# Reshaping a nanobody against a Lactobacillus PRD domain-containing protein

Our target was a PRD domain-containing protein from Lactobacillus: MIGLLTETKEKIEVLKKAEKADDKGIRFIQEIDKDFKNSNPYKVEMLLIHLLMVFERAKNNETVDTMPEELWQQITHKKSFSKANKYWKSIQDRVPYKINESEKQYVIMHLVNVISEGND

The starting nanobody, numbered sequentially along its chain: QVQLVESGGGLVQAGGSLRLSCAASGRTFSINIMGWFRQAPGKEREIVGAIWIAGDLTYYADSVRGRVTISRDYAQNTVYLQMNSLKPEDTAVYYCAAAGRLLPRSSLTPENFDYWGQGTQVTVSS

Predicted structure:
Amino acid sequence: MIGLLTETKEKIEVLKKAEKADDKGIRFIQEIDKDFKNSNPYKVEMLLIHLLMVFERAKNNETVDTMPEELWQQITHKKSFSKANKYWKSIQDRVPYKINESEKQYVIMHLVNVISEGND
Amino acid sequence: QVQLVESGGGLVQAGGSLRLSCAASGRTFSINIMGWFRQAPGKEREIVGAIWIAGDLTYYADSVRGRVTISRDYAQNTVYLQMNSLKPEDTAVYYCAAAGRLLPRSSLTPENFDYWGQGTQVTVSS
């Protein structure tokens, strides 16, 4: 199986060369990647690339749409939500950029997706 | 720029099944939601169902609930619409659509989707 990590590294290099990702953002997602080596590599890629986009928006003072409340309620009711939320709390102080509540909710959505792989 | 291509339409007997595919290409990482719409002759284009890309979150219109399933192949950037127990009233052109922002269920209308496929005809004979 071709490892998604190789493909993900290539996409990250493209973003870095385009100045859409910086060294501290890249170092952060490399640390996050270590926690998900047994997860679905395509879901992990989605999480890591999303994080880089969050950091780019923060650098440019850009915003995202508010997370729709009905979607957030569905996310909080997922079996993996407790683990995803706990994981977020364990890493939030290391996040290299200040992010708002909507960005946090989108990150938790991705974490729920990545962590759910082992539930069944 | 995102391109969407539907496939899998055709003629089927009532009670039968079809699976539609929507392959996405281009800047697909900018998509947050994909939806399936349909338009029957003389009717307006209506939502069939949607999937919020970063999760297992799906929505289905009441007219098809229990008969359709939306699923995703992450590696191929493809979304599927599995339709079972088809009825003559399901006859329509089916369209794949995508949006770059998250939409609540109340906003799943054609004007809120940015990208559209060409459509694929589904005909259910009695």

Every structure and binding outcome here came from computer prediction, and none was measured in an experiment.

## CDR2 and the helix around target Leu71

We began with W52Y, in the binder's CDR2, where Trp52 rested against the target's Leu71. The substitution was predicted to raise affinity, and this candidate became the working design. Tyr52 still lay against Leu71. A smaller, more polar ring may have fitted beside that leucine more comfortably, though the unchanged contact did not explain the gain.

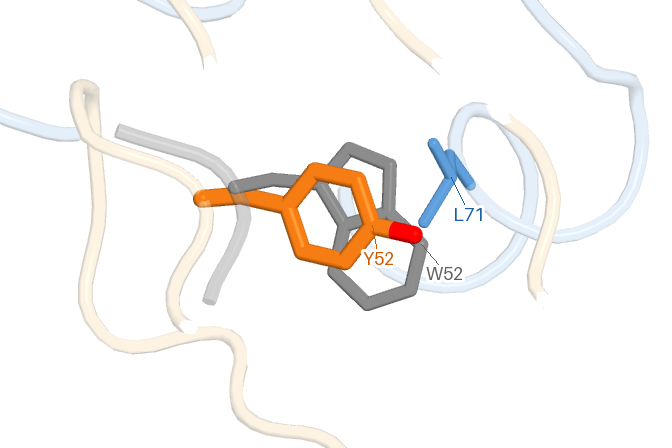
W52Y beside target Leu71, with the old side chain in gray, the new one in orange and the target's residues in blue. Dashes in these pictures mark polar contacts in a single prediction; the discussion ignores those that don't recur across predictions.

Next came Y52S + D56E + L57A. The binder's Tyr52 covered target Leu71, Asp56 formed a salt bridge with target Lys78, and Leu57 leaned on target Gln74 and Lys78. Predicted affinity declined sharply, so we kept the working design. The model could no longer place the binder reliably. Shrinking two large side chains probably removed too much nonpolar surface, but no single substitution could be blamed.

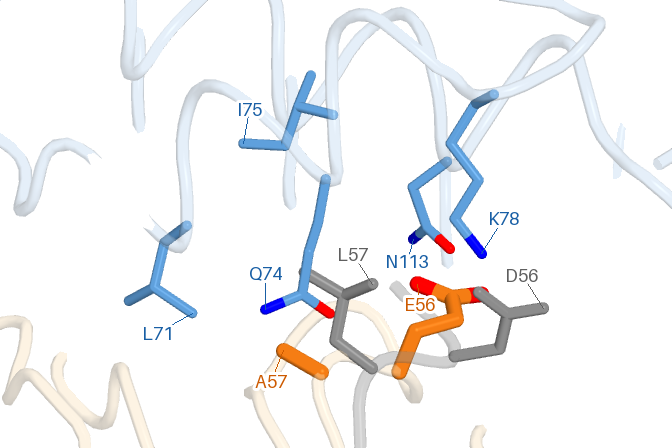
D56E and L57A laid onto the earlier design's pose, near target Leu71, Gln74, Ile75, Lys78 and Asn113.

Y52W + L57S revisited the binder's tyrosine on target Leu71 and its leucine on target Gln74 and Lys78. This candidate was dropped, with far weaker predicted binding and no dependable pose. Since the starting nanobody had docked with Trp52, suspicion fell mainly on Ser57. A short, polar serine would cover little of the hydrocarbon stems of glutamine and lysine.

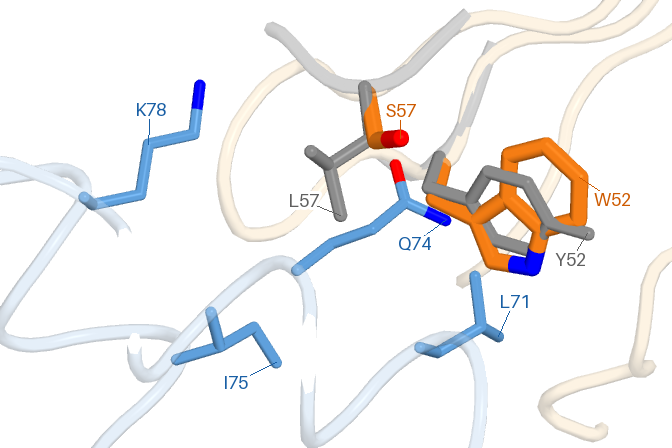
L57S and Y52W laid onto the earlier design's pose, near target Leu71, Gln74, Ile75 and Lys78.

## CDR3 and the CDR1 edge

In CDR3, R101K replaced an arginine that formed a salt bridge with Asp65, in a target loop. The computed verdict was neutral, and Arg101 stayed. Lysine kept the positive charge but only grazed Asp65. Apparently a firm salt bridge mattered little here, although an uncharged residue was never tried.

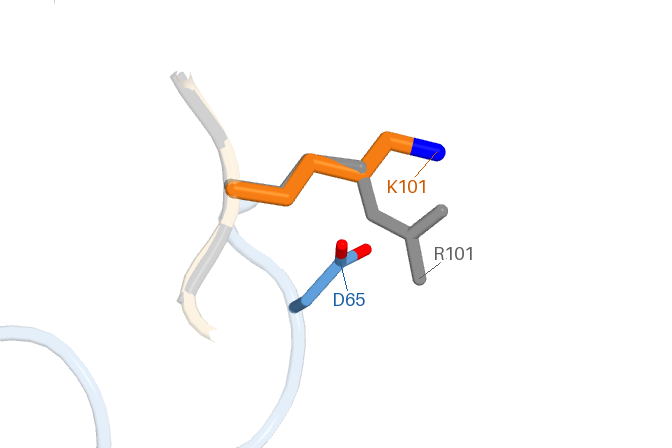
R101K beside target Asp65.

L57R + L102Q + R105I involved two binder loops. Leu57 lay along target Gln74 and Lys78, while Leu102 nestled among target Met67, Pro68, Leu71, Tyr106 and Met109. Arg105 met target Glu70 through packing, a salt bridge and a backbone hydrogen bond.

Together, the substitutions greatly weakened predicted binding and were discarded. With the pose uncertain, we could only infer why. Arginine could have repelled Lys78, glutamine would have brought a polar amide into a greasy pocket, and isoleucine could not pair with Glu70's charge.

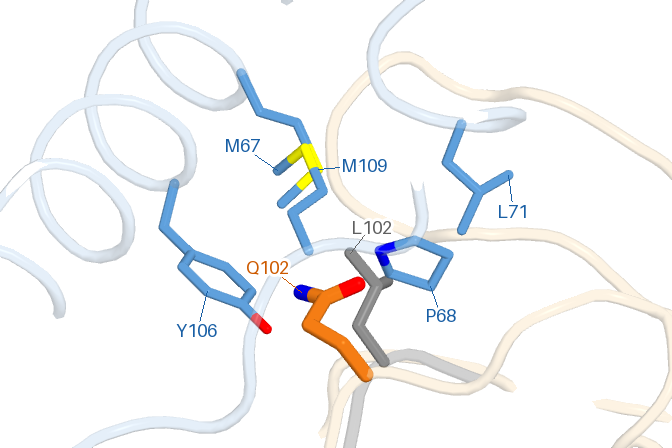
L102Q laid onto the earlier design's pose, among target Met67, Pro68, Leu71, Tyr106 and Met109.

Over in CDR1, R27Y changed an arginine that had no lasting contact with the target. For predicted binding it was inconsequential, and we did not keep it. Tyr27 brushed target Leu15, the binder's Phe29 settled against that same leucine, and its Ala54 gained a backbone hydrogen bond to target Asn113. So a candidate could add contacts without any expected benefit, perhaps because they were peripheral.

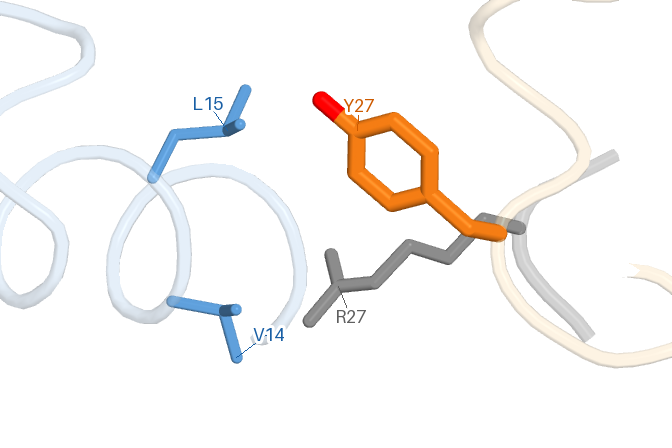
R27Y near target Val14 and Leu15.

Then we had R27L + F29H + D56E. The binder's Arg27 had no regular partner, Phe29 rested on target Ile49, and Asp56 paired with target Lys78. The combination was expected to leave affinity intact, and the working design stood. Leu27 found no partner either, His29 lay against Ile49 and Met53, and Glu56 kept only a faint contact with Lys78. This suggested that another ring could serve at position 29 and that the salt bridge was dispensable, unless gains and losses had cancelled.

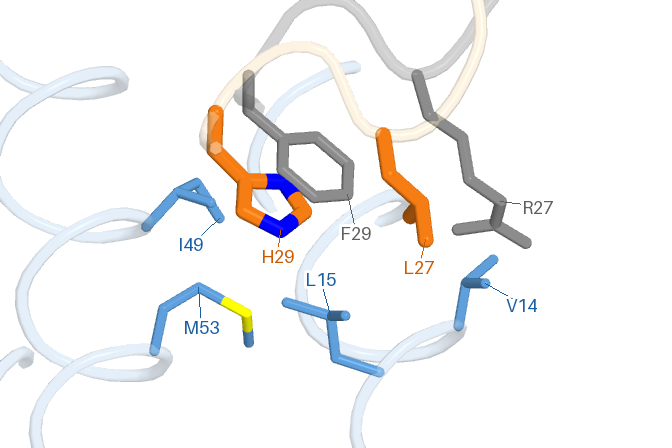
F29H and R27L near target Val14, Leu15, Ile49 and Met53.

L102V shortened the binder leucine that sat among target Met67, Pro68, Leu71, Tyr106 and Met109. Predicted affinity held steady, and Leu102 was retained. Valine packed only against Tyr106, and the binder's Leu57 also lost its hold on target Lys78. The contacts did not explain such tolerance, though staying nonpolar may have mattered more than filling the pocket.

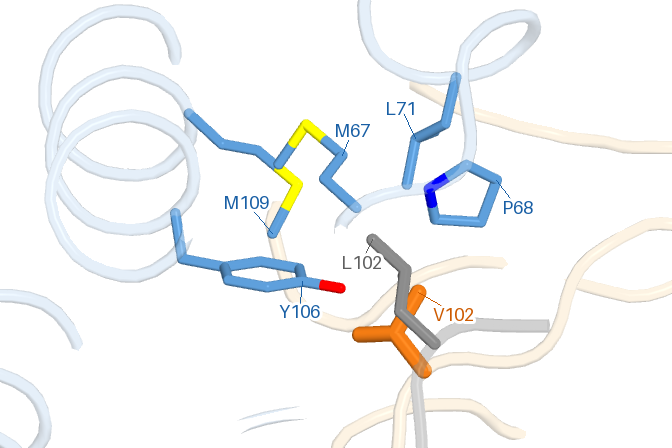
L102V among target Met67, Pro68, Leu71, Tyr106 and Met109.

## Where CDR2 and CDR3 met the target

Consider Y52P + G55R + L103F. The binder's Tyr52 sat on target Leu71, Gly55 just reached target Asn113, and Leu103 skimmed target Pro68 and Leu71. We dropped this candidate, which was predicted to bind far worse and had no trustworthy pose. Proline removed the aromatic ring and may have distorted CDR2, while arginine and phenylalanine may have crowded the interface. Their effects could not be separated.

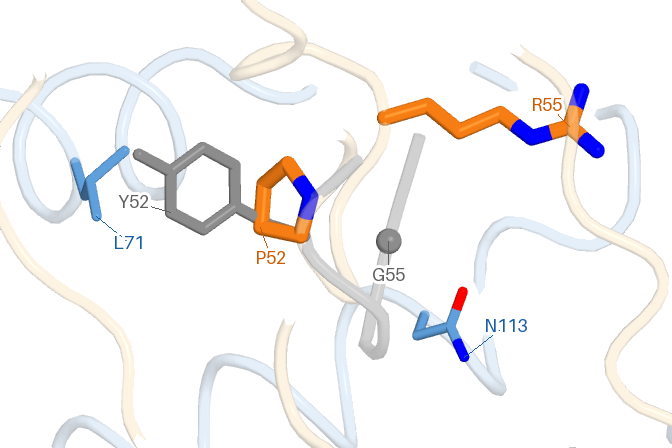
G55R and Y52P laid onto the earlier design's pose, near target Leu71 and Asn113.

L102I + R105I altered both the binder leucine in the pocket by target Tyr106 and the arginine paired with target Glu70. The computed verdict was a plain loss, and neither was carried forward. The binder's placement was again uncertain. Because valine, branched like isoleucine, had been tolerated at position 102, R105I seemed the likelier cause, though it was never tried alone.

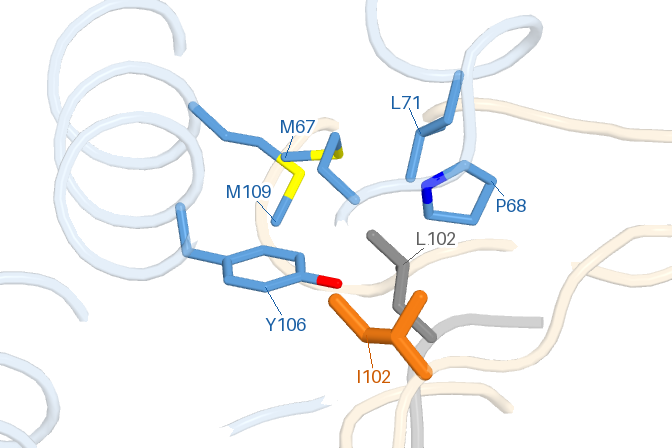
L102I among target Met67, Pro68, Leu71, Tyr106 and Met109.

G55A + P104A put alanine in place of the binder glycine that grazed target Asn113 and the proline that rested on target Pro68. The pair greatly strengthened predicted binding and gave us a new working design.

Ala55 now fitted against target Ile75 and Met109 and made a backbone hydrogen bond to Lys78. Ala104 kept the Pro68 contact, while the binder's Arg105 lost its salt bridge to Glu70. The added methyl group at position 55 plausibly filled a small nonpolar gap and steadied the loop, but removing the proline could also have helped, so the credit belonged to the pair.

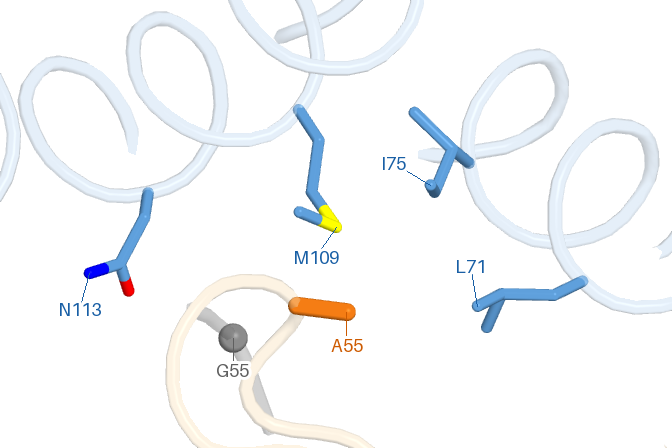
G55A near target Leu71, Ile75, Met109 and Asn113.

F29Y + I53L + L57I made three conservative exchanges. The binder's Phe29 lay on target Ile49 and Met53, Ile53 lightly touched target Met46 and Asn113, and Leu57 ran along target Gln74 and Lys78. For predicted binding the set was beneficial, and all three joined the working design. Each new residue kept its predecessor's partners, so the contacts offered no explanation. Small refinements of shape were a possibility. Notably, isoleucine preserved the nonpolar bulk at position 57 that alanine and serine had lacked.

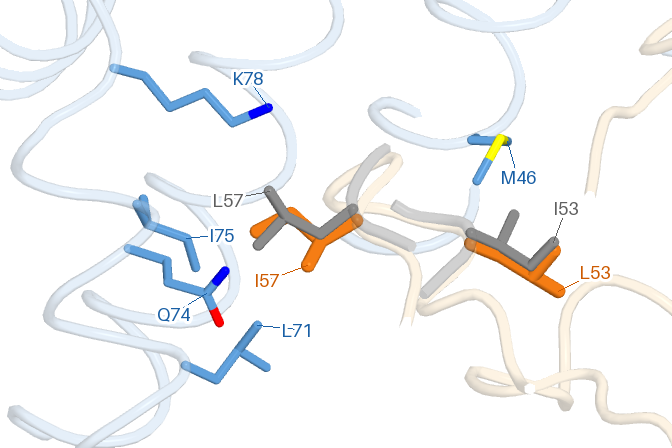
L57I and I53L near target Met46, Leu71, Gln74, Ile75 and Lys78.

## The CDR1 flank

S30I + I33T + S107G changed two CDR1 residues and one in CDR3, none in steady contact with the target. Affinity was expected to remain much the same, and the working design was unchanged. The replacements made no lasting contacts either, which probably explained the indifference.

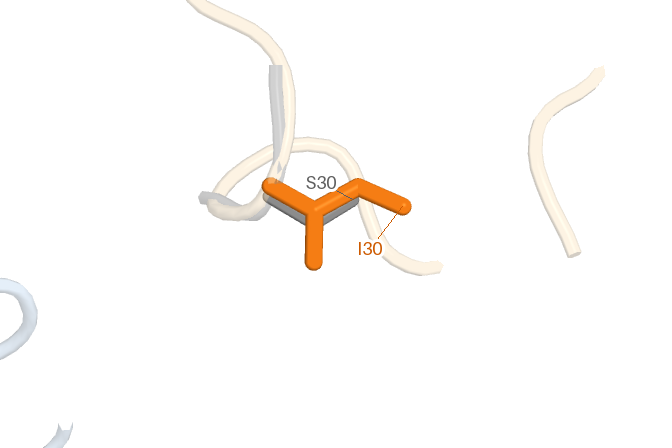
S30I, with no target residue close enough to be drawn.

In S30I + N32L, both original binder residues, Ser30 and Asn32, stood clear of the target. Predicted affinity held steady, so the pair was set aside. Ile30 remained out of reach, and Leu32 brushed target Tyr106, presumably too lightly to matter.

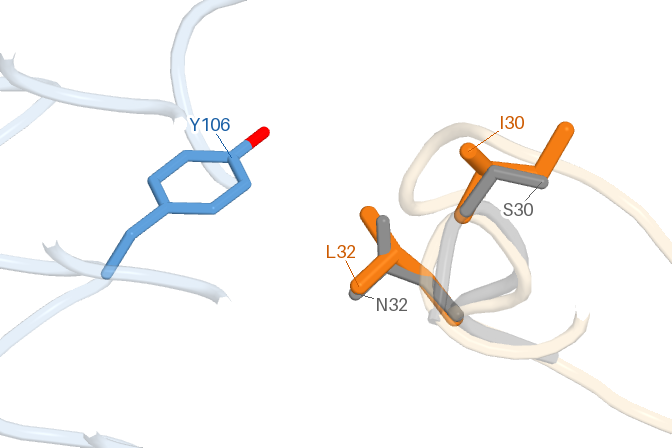
N32L and S30I, with target Tyr106.

N32L + I33T likewise replaced two binder residues without regular target partners. The prediction was no gain and no loss, and we kept neither. This time Leu32 packed against target Tyr106, while Thr33 stayed unengaged. Leucine suits an aromatic neighbor, but the binder's Leu102 already contacted that ring, and further cover may have added little.

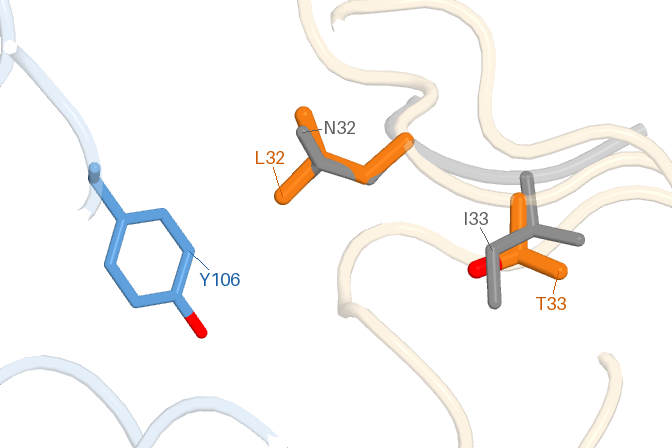
N32L and I33T, with target Tyr106.

## The whole interface

The best design carried F29Y + W52Y + I53L + G55A + L57I + P104A. It had a confidently modelled interface and was predicted to bind far better than the starting nanobody.

Its sequence was: QVQLVESGGGLVQAGGSLRLSCAASGRTYSINIMGWFRQAPGKEREIVGAIYLAADITYYADSVRGRVTISRDYAQNTVYLQMNSLKPEDTAVYYCAAAGRLLARSSLTPENFDYWGQGTQVTVSS

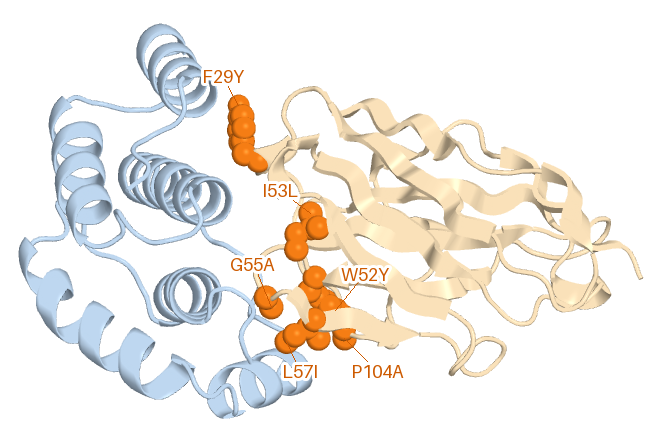
The final complex, with the target in pale blue, the binder in pale orange and the side chains that differ from the start as orange spheres.

So what did this target want? The predictions favored a closely fitted, largely nonpolar CDR2. That meant an aromatic ring at binder position 52, preferably tyrosine, on target Leu71, and a bulky aliphatic residue at 57 along target Gln74 and Lys78. Between them sat two alanines, Ala54 against target Met109 and His110, and Ala55 against target Ile75 and Met109.

In CDR3, they favored leucine or valine at 102 by target Tyr106, alanine at 104 on target Pro68 when paired with Ala55, and keeping Arg105, which retained a backbone hydrogen bond to target Glu70. Either arginine or lysine served at 101, near target Asp65. In CDR1, a ring at 29 covered target Ile49 and Met53. The binder's framework contributed too, with Tyr74 on target Tyr42, Lys43 and Met46, and Ala75 on Tyr42, though neither was varied.

The predictions argued against combinations that removed the ring at 52, put a small or charged residue at 57, crowded 55 with arginine, made 102 polar or placed isoleucine at 105. Those warnings all rested on grouped substitutions. Individual salt bridges looked negotiable, and the changes tried at binder positions 27, 30, 32, 33 and 107 brought no predicted benefit.